# Nanobody design against a 2'-5' RNA ligase

The target was the 2'-5' RNA ligase of Brachybacterium sp. UMB0905.

Target sequence: MMESGDQLTETVLLLAVPAAEPVVRQHRRELDRSAADGIPAHLTVVYPFKPLEEISEADHERLARIGREHVCLHVEGIRTAWFGDQVLFVEVKAPEEVHALTLDVASAFPEHPPYSGDVPLAQIVPHLTVGAGAPVAALRTAARAVDGALPFSQEVRAMELWAGPPVEGRAQPARWSRVRSYALGS

Starting nanobody, numbered sequentially along the chain: QVQLQESGGGTVQPGGSLKLSCSAAPESISSFFSVGWFRQAPGQEREFVAGILRVIGYTYYADSVKGRFTISRDNAMNAVYLQMNSVKAEDTAVYYCAASEKNRTLTDPEGYDYWGQGTQVTVSS

In silico complex, binder last:
């Protein structure tokens, strides 16, 4: 077996939301592991996606075609919300457009379903994570601060492929970076 | 009509390991928004041990078990597991599996719609 240090590079397909950064950046830095890895405020389209080493140029072309078949997305962050009492996120208005993009990518790449297939596609909820797994008091403080600075609006013009070392099992942050951008249609 | 079934309880020595399992019928355990493990020792209130939010695969642990217990799932086997390692005398309790159909507090027993009958774990030398 190859495993002693020969890990495949993980990827995510995401929608960056720069307008969220003034509202959430300082909270994400302390409360969200993806920020420590260098990933900006975002909505996830598919994670985990295909390992970087397995993505062909034909795959990139397929993703680009999917992007062109969707119009630019108007994303509005409207309030904080929670999964359980442990994951704080910003709820987005009219999430159907983000969900439609997830469905098209999942249909084109059925071997790499969102959340490794653990969540039925119809039940996936688009969301912008502020924090997870931190002390509940810290998350509640962040929720009040974020709610006071909402709403934000963003016209999202691209879906982005980001890649980095596998998250599971790492003691220290390791840099993720953008590999490719796929323009959405006009 | 939903029934949760725990298994895997028993007697274990301090420092030992034990694996509990929870399944559901007629619905699959994977159909619930969350699944939690709770425990209750005699004369004590039921306390949260570990839980999973299936919508995003998030797991959370009580401080008393963090680093020693692991909650996991196997959708093909229709099961949620609690792996108990490095067990201590204070882990002796009846362990309950619980499930919720809705997005509710993971750590509060009142957030769960369905409960199993419980399985006894006894840590003794």
């Amino acid at each position: 077996m190859m495993e002693s240090g020969d890990q495949l590079t993980e990827t995510v397909l995401l929608l960056a939301v720069p307008a969220a950064e003034p509202v959430v950046r300082q909270h994400r830095r302390e409360l969200d592991r993806s920020a420590a890895d260098g990933i900006p405020a975002h909505l996830t389209v598919v994670y985990p996606f295909k390992p970087l080493e397995e993505i062909s140029e034909a795959d990139h072309e397929r993703l680009a075609r999917i992007g062109r078949e969707h119009v630019c997305l108007h994303v509005e962050g409207i309030r904080t919300a929670w999964f359980g009492d442990q994951v704080l996120f910003v709820e987005v208005k009219a999430p159907e457009e983000v969900h439609a993009l997830t469905l098209d990518v999942a249909s084109a790449f059925p071997e790499h379903p969102p959340y490794s297939g653990d969540v039925p596609l119809a039940q996936i909820v688009p969301h912008l994570t502020v924090g997870a797994g931190a002390p509940v008091a810290a998350l509640r403080t962040a929720a009040r601060a974020v709610d006071g600075a909402l709403p934000f609006s963003q016209e999202v013009r691209a879906m982005e492929l980001w890649a980095g070392p596998p998250v599971e099992g790492r003691a220290q942050p390791a840099r993720w970076s953008r590999v490719r951008s796929y323009a959405l249609g006009s | 009509q939903v029934q949760l079934q725990e298994s895997g309880g028993g007697t274990v020595q301090p420092g030992g390991s034990l694996k509990l399992s929870c399944s559901a019928a007629p619905e699959s355990i994977s159909s619930f928004f969350s699944v939690g493990w709770f425990r209750q020792a005699p004369g004590q209130e039921r306390e949260f041990v570990a839980g999973i939010l299936r919508v995003i695969g998030y797991t959370y642990y009580a401080d008393s078990v963090k680093g020693r217990f692991t909650i996991s799932r196997d959708n093909a086997m229709n099961a949620v597991y609690l792996q108990m390692n490095s067990v201590k005398a204070e882990d002796t309790a009846v362990y309950y599996c619980a499930a919720s159909e809705k997005n509710r507090t993971l750590t509060d027993p009142e957030g769960y719609d369905y409960w199993g009958q419980g399985t006894q774990v006894t840590v003794s030398s």

All structures and changes in binding described here were predicted by computation, not measured.

## N to Q at position 103

The first candidate changed N to Q at position 103 in CDR3, where the asparagine hydrogen-bonded to the backbone of target W82 and G84. The result was a large predicted loss, and the starting design remained the reference. No reliable binding arrangement emerged. Glutamine's extra methylene may have pushed the amide out of register with the target backbone.

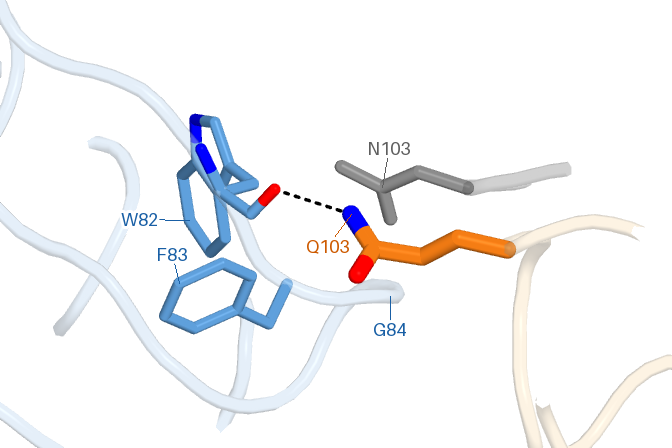
N to Q at position 103 near target W82, F83 and G84, with the old side chain gray, the new one orange and target residues blue. These views use one predicted model apiece and draw its polar contacts as dashes; a bond that most other predictions lack is treated as absent in the text.

## I to V at position 56

Binder I56, in CDR2, rested against target F83 and V87. With valine in its place, predicted binding was essentially unchanged, and the reference was kept. Valine retained target F83 and exchanged V87 for H127, while binder T107 lost its hydrogen bond to target D85. A slightly smaller, branched hydrophobic group apparently served about as well.

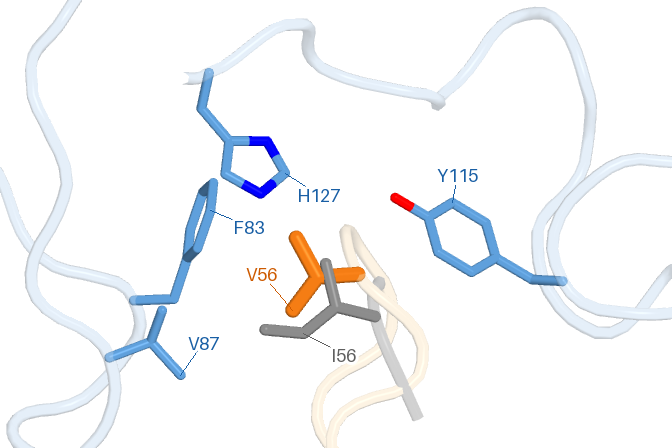
I to V at position 56, with target F83, V87, Y115 and H127.

## R to L at position 54

Binder R54, also in CDR2, only grazed target D118 and V119. Changing it to leucine produced a large predicted gain, and this candidate became the reference. Leucine itself merely brushed target V119, but binder Y58 gained contact with target A132, and framework N75 formed a hydrogen bond to the target's D118 backbone. The benefit was probably indirect, with the shorter, uncharged side chain letting its neighbors settle differently.

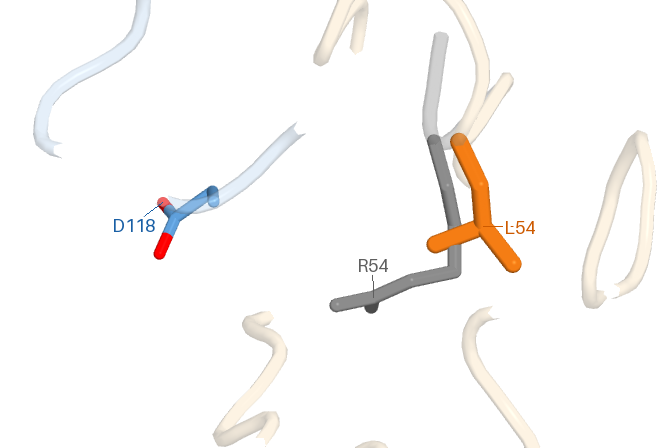
R to L at position 54, with target D118.

## L to M at position 54 and R to W at position 104

This candidate combined L to M at position 54, which lay at the edge of target V119, with R to W at position 104 in CDR3, which lightly touched target G84 and D85. Predicted affinity decreased sharply, so neither change was kept. The complex could not be modelled with confidence. A rigid indole may have crowded the target loop, although the methionine could also have contributed.

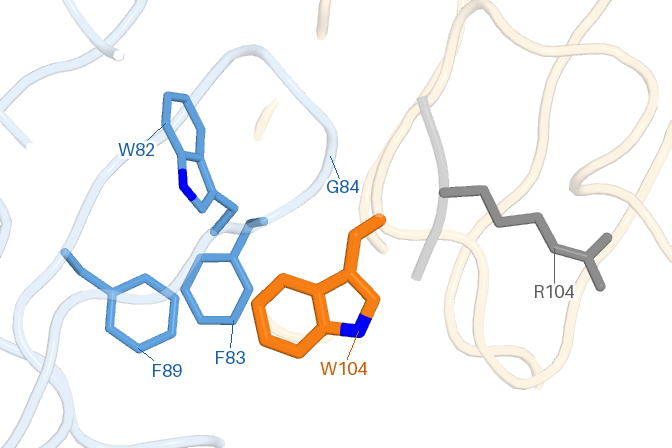
R to W at position 104, with target W82, F83, G84 and F89.

## T to S at position 105

In CDR3, binder T105 lay against target D85. The change to serine was predicted to improve binding and entered the reference. S105 formed a hydrogen bond to that aspartate. Removing the methyl group probably freed the hydroxyl to turn toward the carboxylate, a better partner for it than for a nonpolar group.

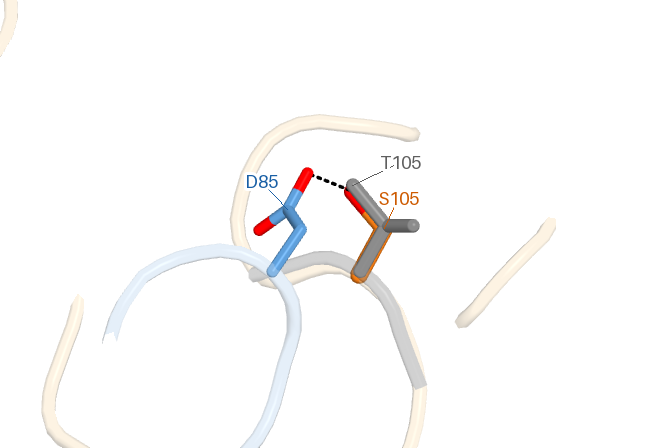
T to S at position 105, with target D85.

## I to Y at position 56 and R to S at position 104

Binder I56, by now touching target F83, V87 and Y115, became tyrosine, while binder R104, on the fringe of target G84 and D85, became serine. The pair was predicted to be highly damaging and was discarded. Y56 met target F83, Y115 and H127 but missed V87, and S104 stayed peripheral. Binder V55 lost target F83, and binder Y58 lost both target Q86 and its hydrogen bond to the G133 backbone. The large ring may have displaced CDR2, but the two changes were not separated.

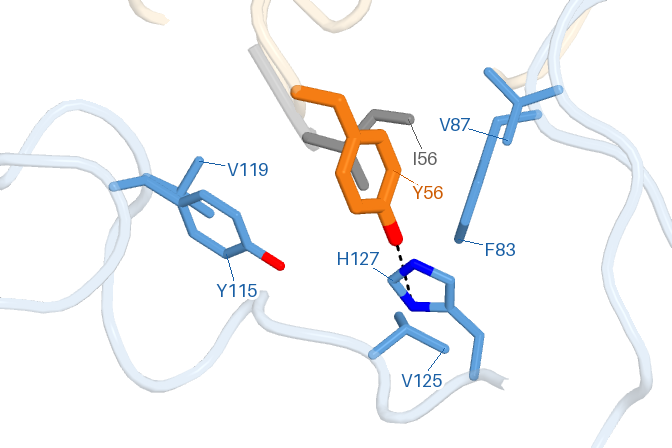
I to Y at position 56, with target F83, V87, Y115, V119, V125 and H127.

## L to S at position 53 and Y to H at position 58

Two CDR2 changes came together: L to S at position 53, which contacted target F83, and Y to H at position 58, which covered target Q86, V87 and A132 and hydrogen-bonded to the G133 backbone. Predicted binding was greatly reduced, and the reference stood. No dependable structure of the complex was obtained. Both replacements were smaller and more polar, so either could have weakened the hydrophobic packing.

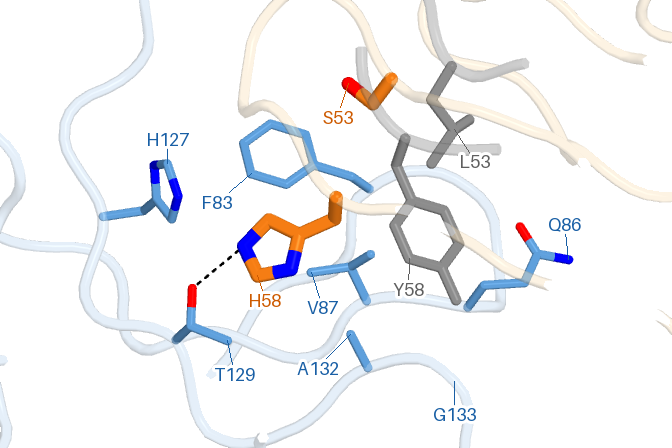
Y to H at position 58 and L to S at position 53, with target F83, Q86, V87, H127, T129, A132 and G133.

## F to A at position 33 and V to L at position 55

Binder F33 in CDR1, which skimmed target F83 and G84, became alanine, and binder V55 in CDR2, which leaned on target F83, became leucine. A large predicted loss followed, and both were dropped. A33 made no consistent target contact, whereas L55 still reached target F83. Either the missing ring or the bulkier leucine may have spoiled the fit around that residue.

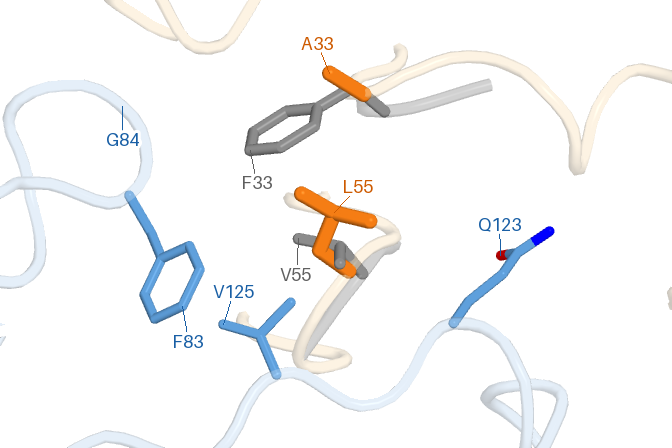
V to L at position 55 and F to A at position 33, with target F83, G84, Q123 and V125.

## I to T at position 56

Threonine replaced binder I56, which spanned target F83, V87 and Y115. This was predicted to impair binding severely, so isoleucine stayed. Of those partners, T56 kept only F83, and binder Y58 lost its hydrogen bond to target G133. Because the similarly shaped valine had been tolerated in an earlier reference, the likely problem was a hydroxyl in nonpolar surroundings.

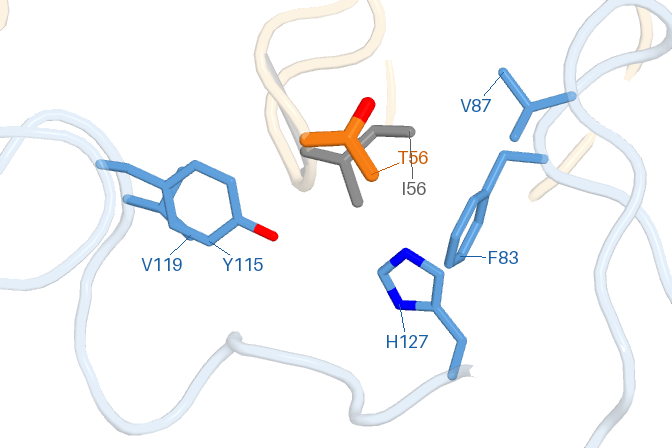
I to T at position 56, with target F83, V87, Y115, V119 and H127.

## G to S at position 57 and Y to F at position 58

This candidate changed G to S at position 57, which had no regular target contact, and Y to F at position 58, which touched target Q86, V87 and A132 and hydrogen-bonded to G133. Predicted affinity increased, making it the new reference. F58 lost the hydrogen bond but kept the packing, and S57 lightly touched target Y115, D118 and V119. Binder F33 also closed on target F83, and binder Y60 on target G133. The hydroxyl at 58 seemed dispensable, though the gain could not be assigned to either change alone.

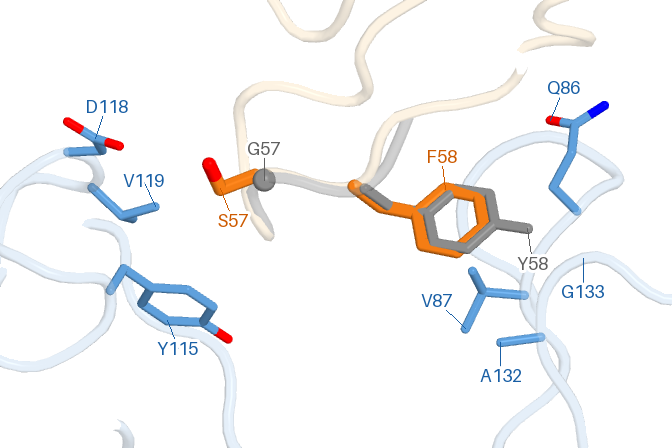
Y to F at position 58 and G to S at position 57, with target Q86, V87, Y115, D118, V119, A132 and G133.

## F to I at position 58

Binder F58, lying across target Q86, V87 and A132, was changed to isoleucine. Predicted binding was reduced, and phenylalanine was retained. I58 made only slight contact with target V87, suggesting that hydrophobicity was not enough without the reach and flat face of a ring.

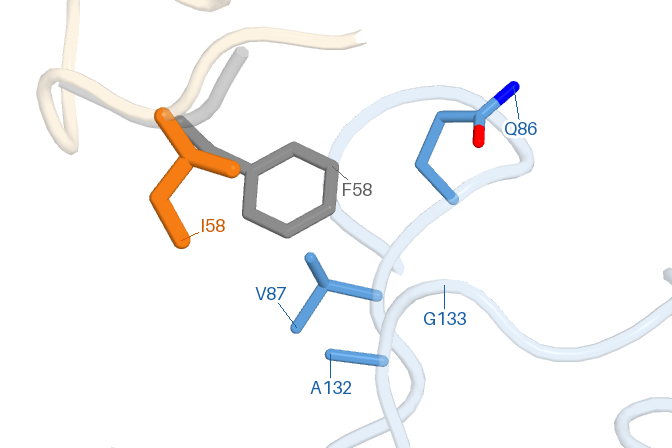
F to I at position 58, with target Q86, V87, A132 and G133.

## I to G at position 56 and F to Y at position 58

Binder I56, against target F83, V87 and Y115, became glycine, and binder F58, against target Q86, V87 and A132, returned to tyrosine. The outcome was a large predicted loss, leaving the reference in place. G56 scarcely reached target Y115 and V119, while Y58 shifted onto target F83 and V87 and hydrogen-bonded to H127. The ring may have moved toward the space vacated by isoleucine, though neither change was isolated.

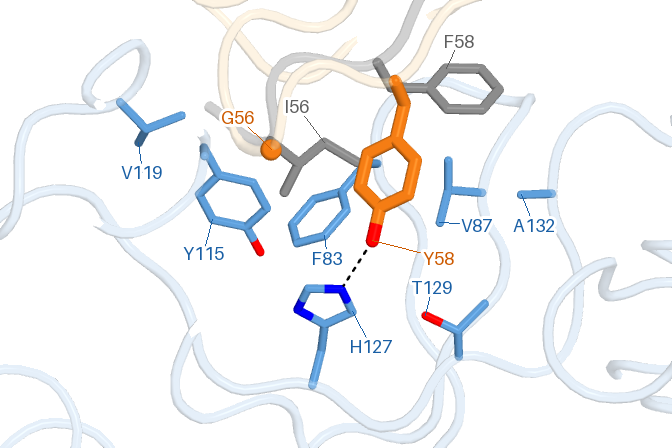
F to Y at position 58 and I to G at position 56, with target F83, V87, Y115, V119, H127, T129 and A132.

## I to F at position 56

The next candidate placed phenylalanine at binder position 56, where isoleucine touched target F83, V87 and Y115. Predicted affinity fell steeply, and the change was rejected. F56 contacted target F83 and H127, but binder F33 and V55 both lost F83, and the backbone of binder L106 lost a hydrogen bond to target D85. Even a nonpolar ring appeared too bulky here.

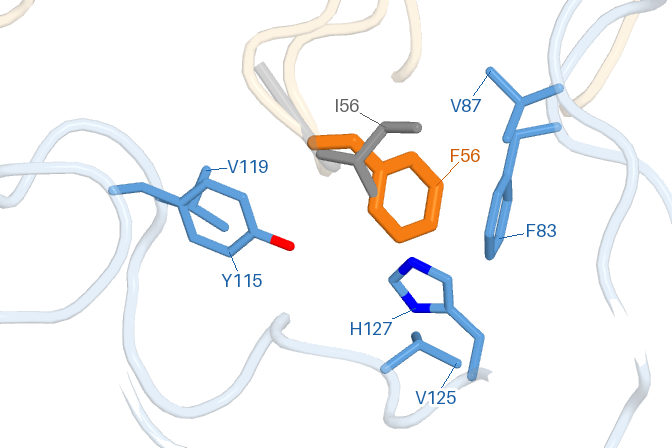
I to F at position 56, with target F83, V87, Y115, V119, V125 and H127.

## L to R at position 54

Binder L54, in marginal contact with target V119, was returned to arginine. The reversal was predicted to impair binding, so leucine remained. R54 hydrogen-bonded to target Q123 and several neighbors gained contacts, although binder F33 lost target F83. These contacts did not readily explain the result, but it agreed with the earlier preference for leucine.

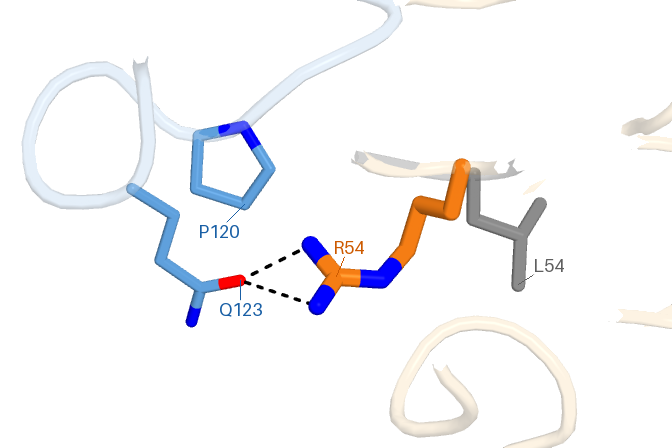
L to R at position 54, with target P120 and Q123.

## N to S at position 103

Serine replaced binder N103, the hydrogen-bond partner of the target's W82 and G84 backbone. This gave a predicted loss and was not carried forward. S103 kept both bonds, but binder Y60 lost target G133. With the longer glutamine also disfavored, asparagine's length probably gave the best spacing.

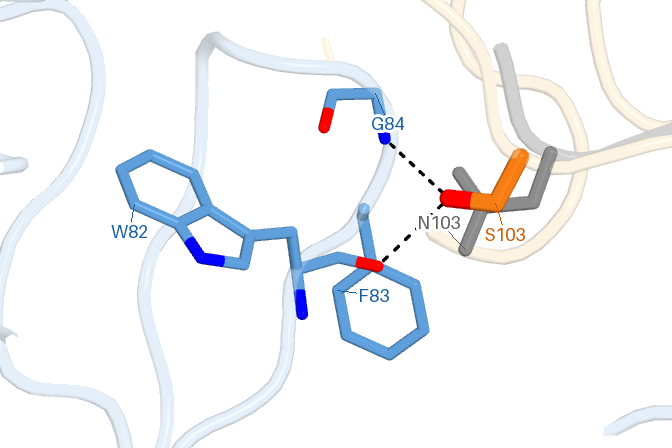
N to S at position 103, with target W82, F83 and G84.

## L to A at position 53

Binder L53, which sat against target F83, was shortened to alanine. Predicted affinity decreased, and the reference was kept. A53 had no sustained target contact, presumably because a methyl group could not reach the ring.

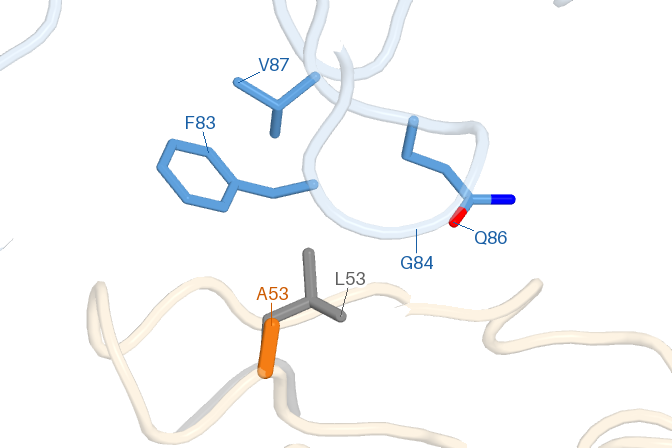
L to A at position 53, with target F83, G84, Q86 and V87.

## S to D at position 30

In CDR1, binder S30 just reached target Q123. Aspartate was predicted to be tolerated, with no clear advantage, so serine stayed. D30 touched target P120 and Q123 only lightly, and its charge probably mattered little at the rim of the interface.

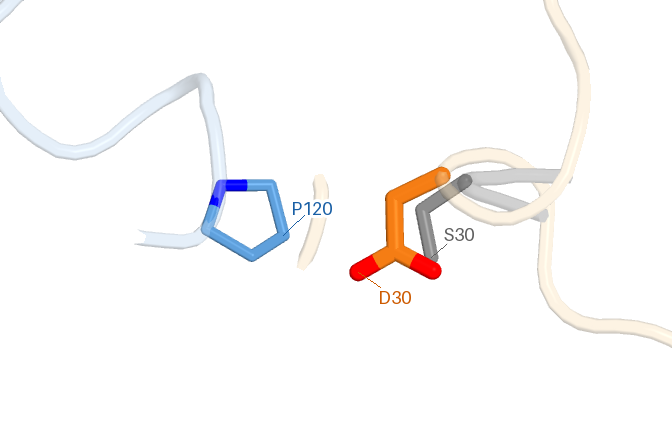
S to D at position 30, with target P120.

## The resulting design

The best design carried R to L at position 54, G to S at position 57, Y to F at position 58 and T to S at position 105. Its predicted binding was greatly improved over the start, and its interface was modelled with confidence.

Final sequence: QVQLQESGGGTVQPGGSLKLSCSAAPESISSFFSVGWFRQAPGQEREFVAGILLVISFTYYADSVKGRFTISRDNAMNAVYLQMNSVKAEDTAVYYCAASEKNRSLTDPEGYDYWGQGTQVTVSS

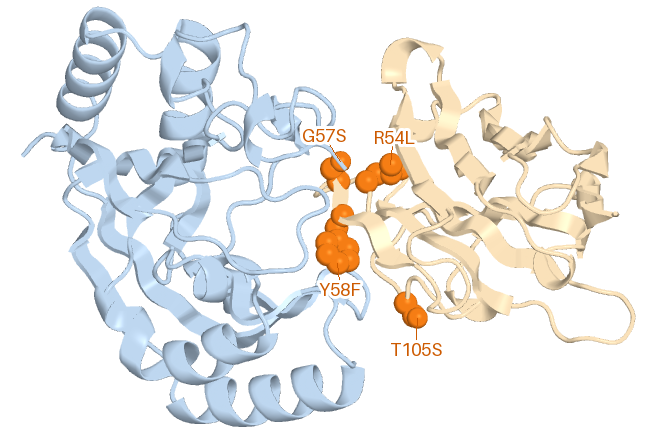
The final complex, with the target pale blue, the binder pale orange and side chains that differ from the start as orange spheres.

## What the predictions favored

The predictions favored a hydrophobic cluster of binder F33, L53, V55 and I56 around target F83. Position 53 needed enough length to reach that ring, and position 56 a medium-sized, branched aliphatic side chain, either isoleucine or valine. Position 58 suited an aromatic ring over target Q86, V87 and A132, with phenylalanine preferred when paired with S57 and with Y60 alongside. At position 54, leucine was favored over arginine.

The polar contacts called for short side chains: binder N103 for the target's W82 and G84 backbone, and binder S105 for target D85. Binder L106 added contacts with target D85 and Q86, and framework R73 and N75 held the target's D118 backbone.

The changes to avoid, on these predictions, were a ring or a polar group at binder position 56, truncation at 53, loss of the ring at 58, and lengthening or shortening the asparagine at 103.